# Recognition of an EF-hand domain-containing protein by an antibody Fv

A proline sat in a loop between a helix and a strand, offering a rigid, nonpolar ring on a surface rich in threonines and charged side chains. It marked the site on the target, an EF-hand domain-containing protein from Rhodobacterales. All structures and effects described here were predicted from a model and remain unverified by experiment.

Target sequence: MSYTEADIRIEALKELDASPTGTLTTAELITLLEARLSPTGQDAEILDDRSDTYFSQKVRNLVSHKDQSTSLQTRGLAIYNGDNESWTITDKGRAEVAALT

Starting antibody: VH: QVQLQESGPGLVKPSETLSLTCTVSGYSSSSGYSDGWIRQPPGKGLEWIGSIYRHDRTLYNPSLKTRVTISVDTSKNQFSLKLSSVTAADTAVYYCARAEYEKVSDSGRYEYAGVIWGQGTMVTVSS VL: QSALTQPPSASGSPGQSVTISCTGTSSNIGGSNYVSWYQQHPGKAPKLMIYEVSKRASGVPDRFSGSKSGNTASLTVSGLQAEDEADYYCSSTNPGGLEVFGGGTKLTVL

The two are predicted to dock like this:
Amino acid sequence: MSYTEADIRIEALKELDASPTGTLTTAELITLLEARLSPTGQDAEILDDRSDTYFSQKVRNLVSHKDQSTSLQTRGLAIYNGDNESWTITDKGRAEVAALT
Amino acid sequence: QVQLQESGPGLVKPSETLSLTCTVSGYSSSSGYSDGWIRQPPGKGLEWIGSIYRHDRTLYNPSLKTRVTISVDTSKNQFSLKLSSVTAADTAVYYCARAEYEKVSDSGRYEYAGVIWGQGTMVTVSS
Amino acid sequence: QSALTQPPSASGSPGQSVTISCTGTSSNIGGSNYVSWYQQHPGKAPKLMIYEVSKRASGVPDRFSGSKSGNTASLTVSGLQAEDEADYYCSSTNPGGLEVFGGGTKLTVL
């Protein structure tokens, strides 16, 4: 199944909320999301001259696009720390996940 | 301080379901928890069975996943283990444990604050 | 076969130092900050000694220290005392919360 960046924002937030610390690196998010979502089609294809998938690039795009109006960070749902390449969920982010269930 | 106590039958017949309960008592200042089960066959090492976070988010050892269910009864401060289709290989001391987490300020971030183990209970699988 | 490899035994005399190794893979040791060490005396539940590679649990003396290099984590017990004679287990927890243990090391104080 192919996922939009909007889908990945929601699913990444769910992973952060499911983490007892509320913090995951981008690499950890990719591992968890690939295992749970089992991407197929183009999302499963390896990027040219790389060892990672299109799906993994979409997860990394959460960082590249972190200043956009729809991003987790701009919406106050999670905070990106560039020093260790990690996301930390906020209380608002945890409430957003709770509202989905 | 928090205390954990395992309870359940010490003897289970092969092919039946092993069922244990962990009762949590005492006071904890921690703001988050993950509860789990670990076992240790006689004279052997520790094996993680699974855990449950926020009463409904379970995770199981892949080697046991098809046979394991962990659940919570929040009204009784208890969590439980069921292991189906047991054999002699499931004979072990079973421990319940609680990983504790502390909230960092007014953030969504928590820091690990340690783990509390029960005393363990021996379960023998025998005819 | 344990997912994490420990020597089955280690020994030292009182006052000496001993190091117990825990070798895994890049996925469970090399890339993980969630490595723990447990002490277990006979007939007792395990006790957390070290977490997050090198942090001492509350009440654990500073003669217990942890470190990691590549895919090997290490527990060092300095100033050995008779009560340090026990079984020691390393563990690693992945980001999803899956935990694996080493096979254990019996530490003998001579």

Residues were numbered sequentially along each chain, without an antibody numbering scheme. Each candidate was compared with the parent sequence, the best design up to that point.

## 1. Heavy-chain R57E and D106E

Were the antibody to take on R57E and D106E, the predicted result would be a loss of binding. Heavy-chain Arg57, in CDR-H2, had formed a salt bridge with target Asp17 and lain against Ala18, whereas heavy-chain Asp106 had no steady partner. The candidate found no reliable pose. Charge repulsion at Asp17 was a plausible cause, though the replacements were not separated.

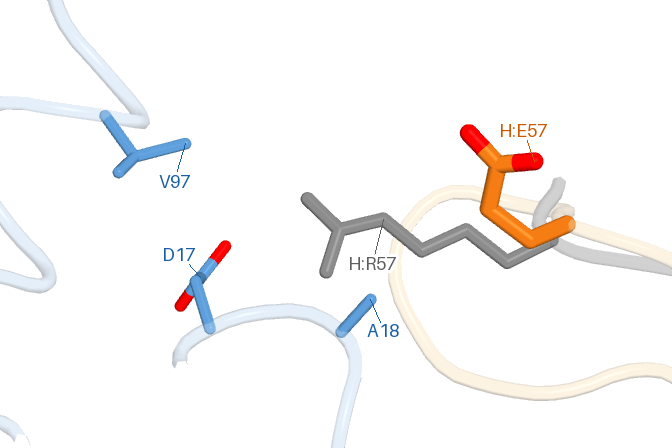
Heavy-chain R57E, laid onto the earlier pose, near target Asp17 and Ala18, with the old side chain gray, the new one orange and target residues blue. Throughout, dashed lines are the polar contacts of just the one model drawn; only those that persist from model to model count as bonds in the text.

## 2. Heavy-chain R57N and Y110W

What R57N with Y110W did to modelled binding was reduce it sharply. Heavy-chain Tyr110, in CDR-H3, had made a backbone-to-backbone hydrogen bond with target Thr21 and rested against Thr21 and Arg94. No dependable complex emerged. Either the larger ring or the loss of arginine's charge and reach could have been responsible.

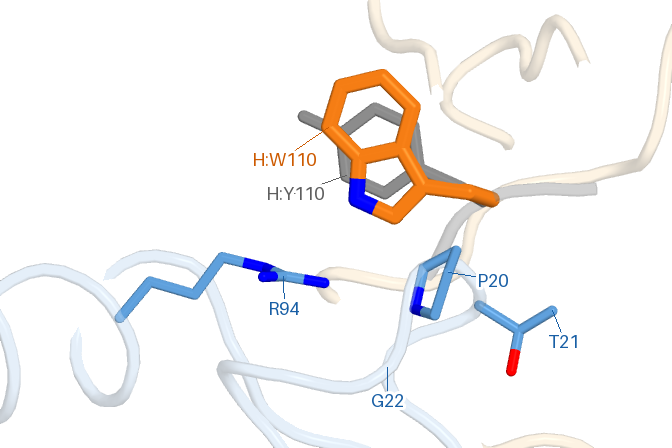
Heavy-chain Y110W near target Pro20, Thr21 and Arg94.

## 3. Heavy-chain Y101F

Y101F, when placed in the parent sequence, shifted predicted binding unfavorably. Both rings at this CDR-H3 position packed against target Pro20 and Thr21. The contacts therefore did not explain why removing the hydroxyl mattered.

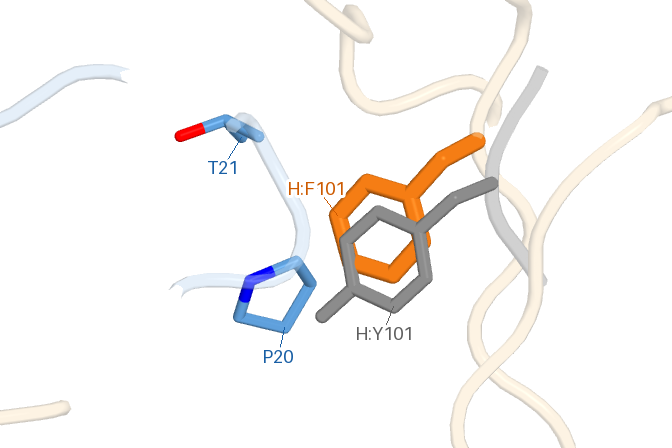
Heavy-chain Y101F beside target Pro20 and Thr21.

## 4. Heavy-chain G108I

Checked in silico, G108I looked neutral for binding and was not kept. The CDR-H3 glycine had used its backbone to hydrogen-bond with target Arg94. Isoleucine instead lay against target Ile79, Thr88 and Thr90, apparently trading that bond for packing of similar worth.

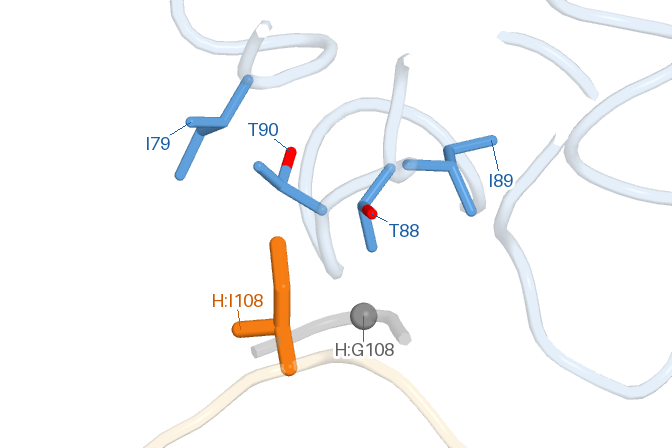
Heavy-chain G108I near target Ile79, Thr88 and Thr90, with the old antibody laid onto the new pose.

## 5. Heavy-chain K103R

The predicted affinity conferred by K103R roughly equalled that of the parent sequence. Both cations formed a salt bridge from CDR-H3 to target Asp91, which suggested little preference between them. Lysine stayed.

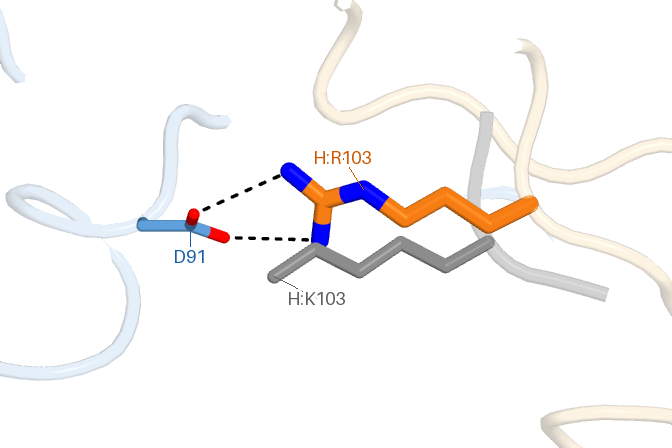
Heavy-chain K103R beside target Asp91.

## 6. Heavy-chain G108I and Y110L

Assuming the antibody acquired G108I and Y110L, the complex was expected to be less stable. Isoleucine packed as in candidate 4. Leucine still touched target Thr21 but lacked tyrosine's backbone hydrogen bond and its contact with Arg94. Heavy-chain Arg54 also lost its salt bridge to target Asp17. Since G108I alone had been neutral, the comparison implicated Y110L.

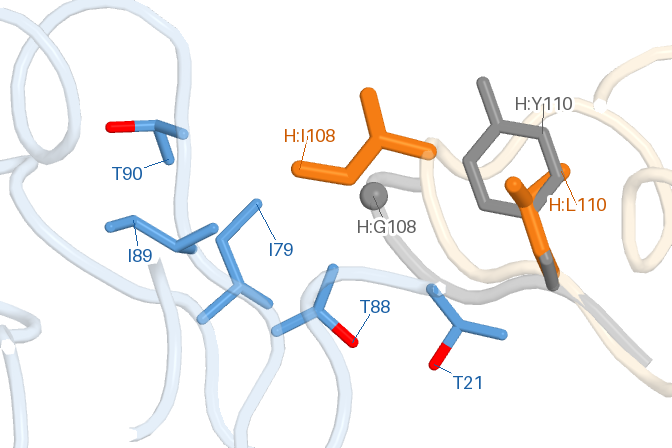
Heavy-chain G108I and Y110L near target Thr21, Ile79, Thr88 and Thr90, with the old antibody laid onto the new pose.

## 7. Light-chain P95E and G97Q

Were CDR-L3 to take on P95E and G97Q, the computed result would be an improvement in binding. Light-chain Pro95 had packed against target Glu28 and Leu32, and glutamate now lay along Ala27, Glu28 and Thr31. Where glycine had made no lasting contact, light-chain Gln97 reached target Leu24 and Leu32 and hydrogen-bonded to Glu28. Glutamine's methylenes and amide seemed suited to this mixed surface, but neither replacement could be credited alone. Both entered the parent sequence.

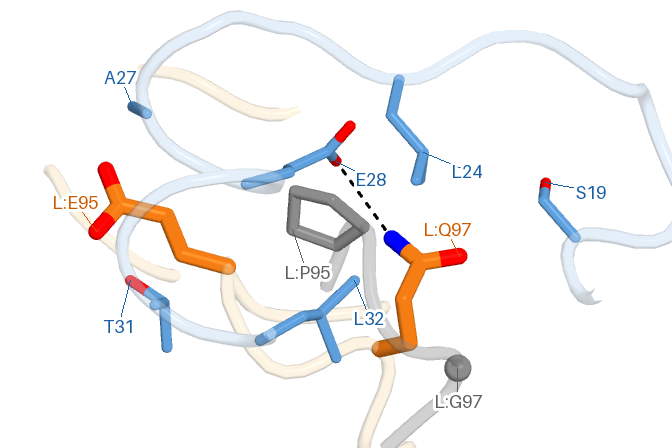
Light-chain P95E and G97Q near target Leu24, Ala27, Glu28, Thr31 and Leu32, with the old antibody laid onto the new pose.

## 8. Heavy-chain R109E

What R109E did to predicted binding was weaken it greatly. The CDR-H3 arginine had packed against target Thr88, and with glutamate the model could not place the antibody reliably. A shorter, oppositely charged side chain may have fitted poorly, but the packing alone hardly explained so large an effect.

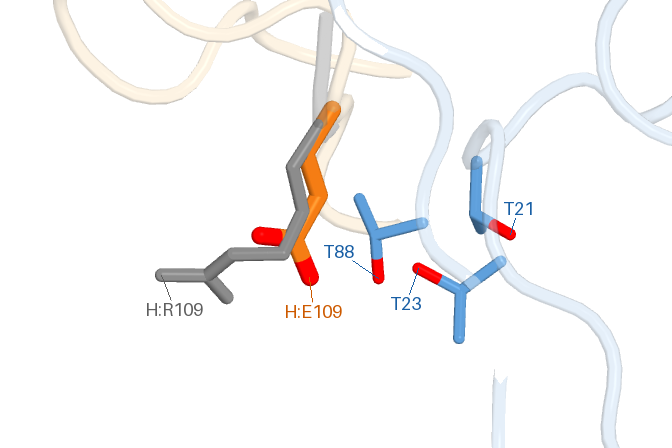
Heavy-chain R109E near target Thr21, Thr23 and Thr88.

## 9. Heavy-chain G108T and Y110T

G108T and Y110T, placed together in the parent sequence, moved modelled binding steeply downward. The original residues had supplied backbone hydrogen bonds to target Arg94 and Thr21, respectively, and the candidate had no convincing pose. Losing the aromatic ring or changing the loop's shape might have been the cause.

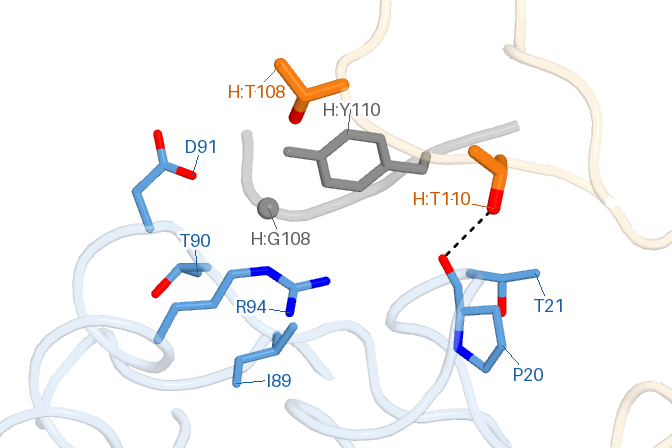
Heavy-chain G108T and Y110T near target Thr21, Thr90 and Arg94.

## 10. Heavy-chain R57S and S107G

Checked in silico, R57S with S107G looked like a major setback for binding. Heavy-chain Ser107 had only grazed target Asp91, whereas heavy-chain Arg57 had paired with Asp17. The docking became uncertain. Serine could not reproduce that salt bridge, although added flexibility from glycine may also have contributed.

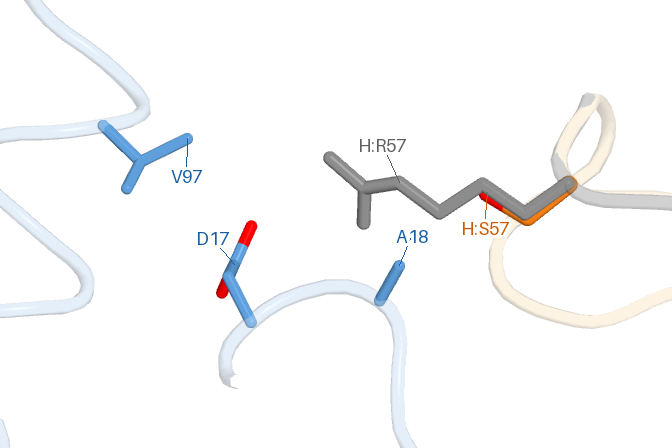
Heavy-chain R57S, laid onto the earlier pose, near target Asp17 and Ala18.

## 11. Heavy-chain G32N

The computed affinity conferred by G32N about matched that of the parent sequence. Asparagine gave this previously unengaged CDR-H1 position a hydrogen bond to the backbone of target Pro20. Such a bond may merely repay the cost of displacing water, and the replacement was not retained.

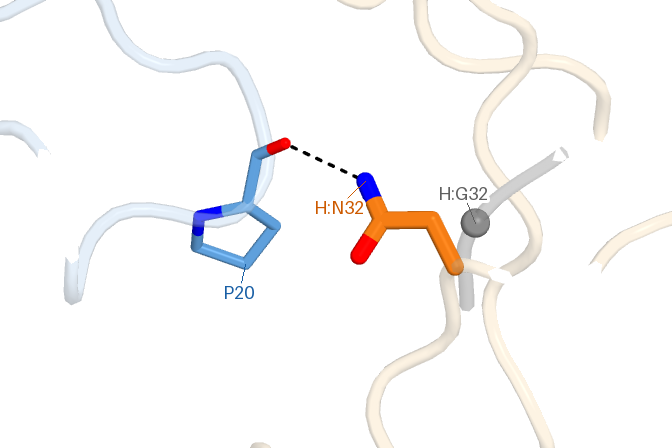
Heavy-chain G32N beside target Pro20.

## 12. Heavy-chain G108Q and light-chain T93I

Assuming the antibody acquired G108Q and T93I, the complex was predicted to be more stable. In place of glycine's bond to target Arg94, glutamine packed against Thr90 and hydrogen-bonded to the backbone of Asp91. Light-chain position 93, in CDR-L3, had no steady target contact before or after.

Other contacts shifted too. Heavy-chain Arg54, His55 and Leu59 gained contacts with target Ala18, Asp17 and Leu32, respectively. Heavy-chain Tyr53 left target Ala18 and Ser19, and heavy-chain Lys103 lost its salt bridge. Glutamine's ability to both pack and hydrogen-bond may have helped, but an indirect effect of T93I remained possible. Both were carried forward.

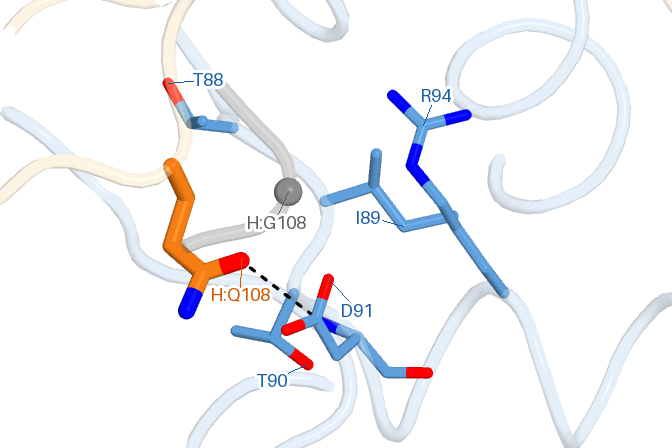
Heavy-chain G108Q near target Thr90, Asp91 and Arg94.

## 13. Heavy-chain R57M

Were the antibody to take on R57M, the expected result would be weaker binding. By now heavy-chain Arg57 paired with target Glu15 and touched Ala18, despite the like charge of nearby Arg36. Methionine packed against Asp17 and Ala18 but could form no salt bridge. The contacts newly gained by heavy-chain Arg54, His55 and Leu59 vanished, while heavy-chain Tyr53 regained its earlier ones and light-chain Glu95 touched target Thr31. This single replacement suggested that length without positive charge was insufficient.

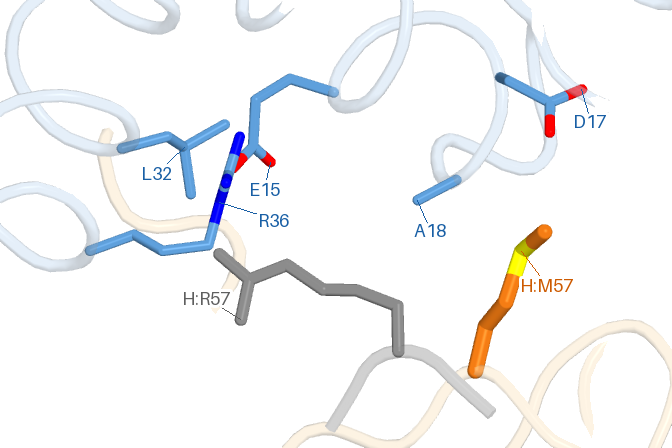
Heavy-chain R57M near target Glu15, Asp17, Ala18 and Arg36.

## 14. Heavy-chain R109K and Y110V

What R109K with Y110V did to computed binding was reduce it. Lysine kept the charge but lost arginine's contact with target Thr88, and valine touched Thr21 without the backbone hydrogen bond. Heavy-chain Lys103 recovered its salt bridge to target Asp91, while light-chain Glu95 left Ala27. Either replacement might have loosened the hold of CDR-H3.

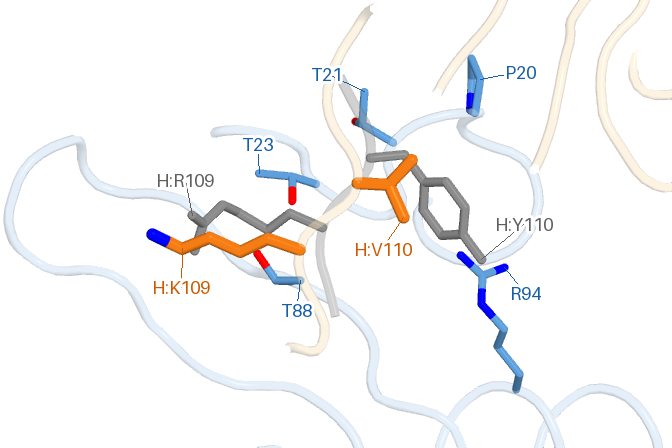
Heavy-chain R109K and Y110V near target Thr21 and Thr88.

## 15. Light-chain S32Y

S32Y, when placed in the parent sequence, shifted predicted binding favorably and was kept. The CDR-L1 serine had no stable contact, whereas tyrosine packed against target Glu28. Its broad ring probably covered surface that serine could not reach.

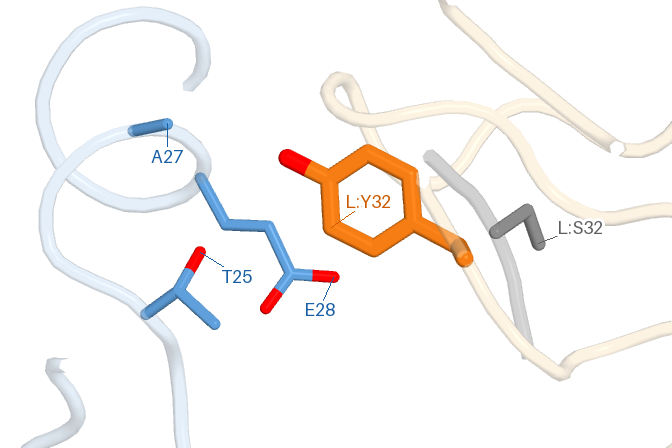
Light-chain S32Y near target Thr25, Ala27 and Glu28.

## The final design and the target's preferences

Candidate 15 was the best overall, carrying heavy-chain G108Q and light-chain S32Y, T93I, P95E and G97Q. Its interface was modelled with confidence, and its predicted binding was far better than that of the starting antibody.

Final antibody: VH: QVQLQESGPGLVKPSETLSLTCTVSGYSSSSGYSDGWIRQPPGKGLEWIGSIYRHDRTLYNPSLKTRVTISVDTSKNQFSLKLSSVTAADTAVYYCARAEYEKVSDSQRYEYAGVIWGQGTMVTVSS VL: QSALTQPPSASGSPGQSVTISCTGTSSNIGGYNYVSWYQQHPGKAPKLMIYEVSKRASGVPDRFSGSKSGNTASLTVSGLQAEDEADYYCSSINEGQLEVFGGGTKLTVL

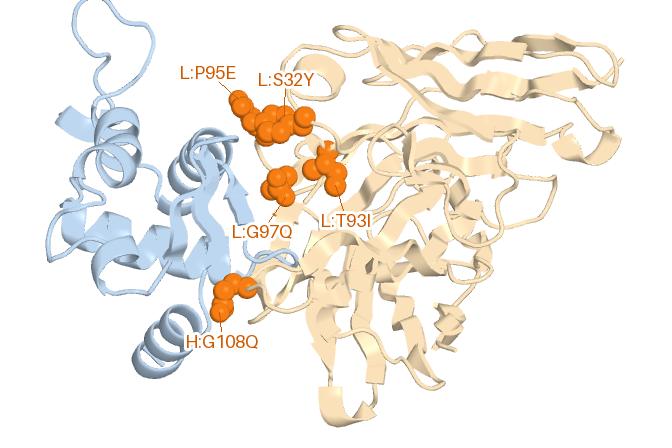
The final complex, with the target pale blue, the antibody pale orange and side chains that differ from the start as orange spheres.

At target Glu15 and Asp17, the predictions favored cationic and hydrogen-bonding partners, supplied by heavy-chain Arg57, Arg54 and His55. The target's Pro20–Thr21 loop was met by heavy-chain Tyr53, Tyr101 and Tyr110, the last also pairing backbone to backbone. Target Thr88 was best served by heavy-chain Arg109, and Thr90 and Asp91 accommodated the long, neutral amide of heavy-chain Gln108. Around target Glu28 and Leu32, the model favored side chains that could pack or donate hydrogen bonds, notably light-chain Tyr32, Tyr34 and Gln97, alongside light-chain Glu95 and heavy-chain Leu59.

The predictions argued against removing the charge of heavy-chain Arg57, the hydroxyl of heavy-chain Tyr101, or the arginine at heavy-chain position 109. Every candidate that replaced heavy-chain Tyr110 also fared worse, though each carried a second replacement. An added contact did not by itself guarantee better predicted binding.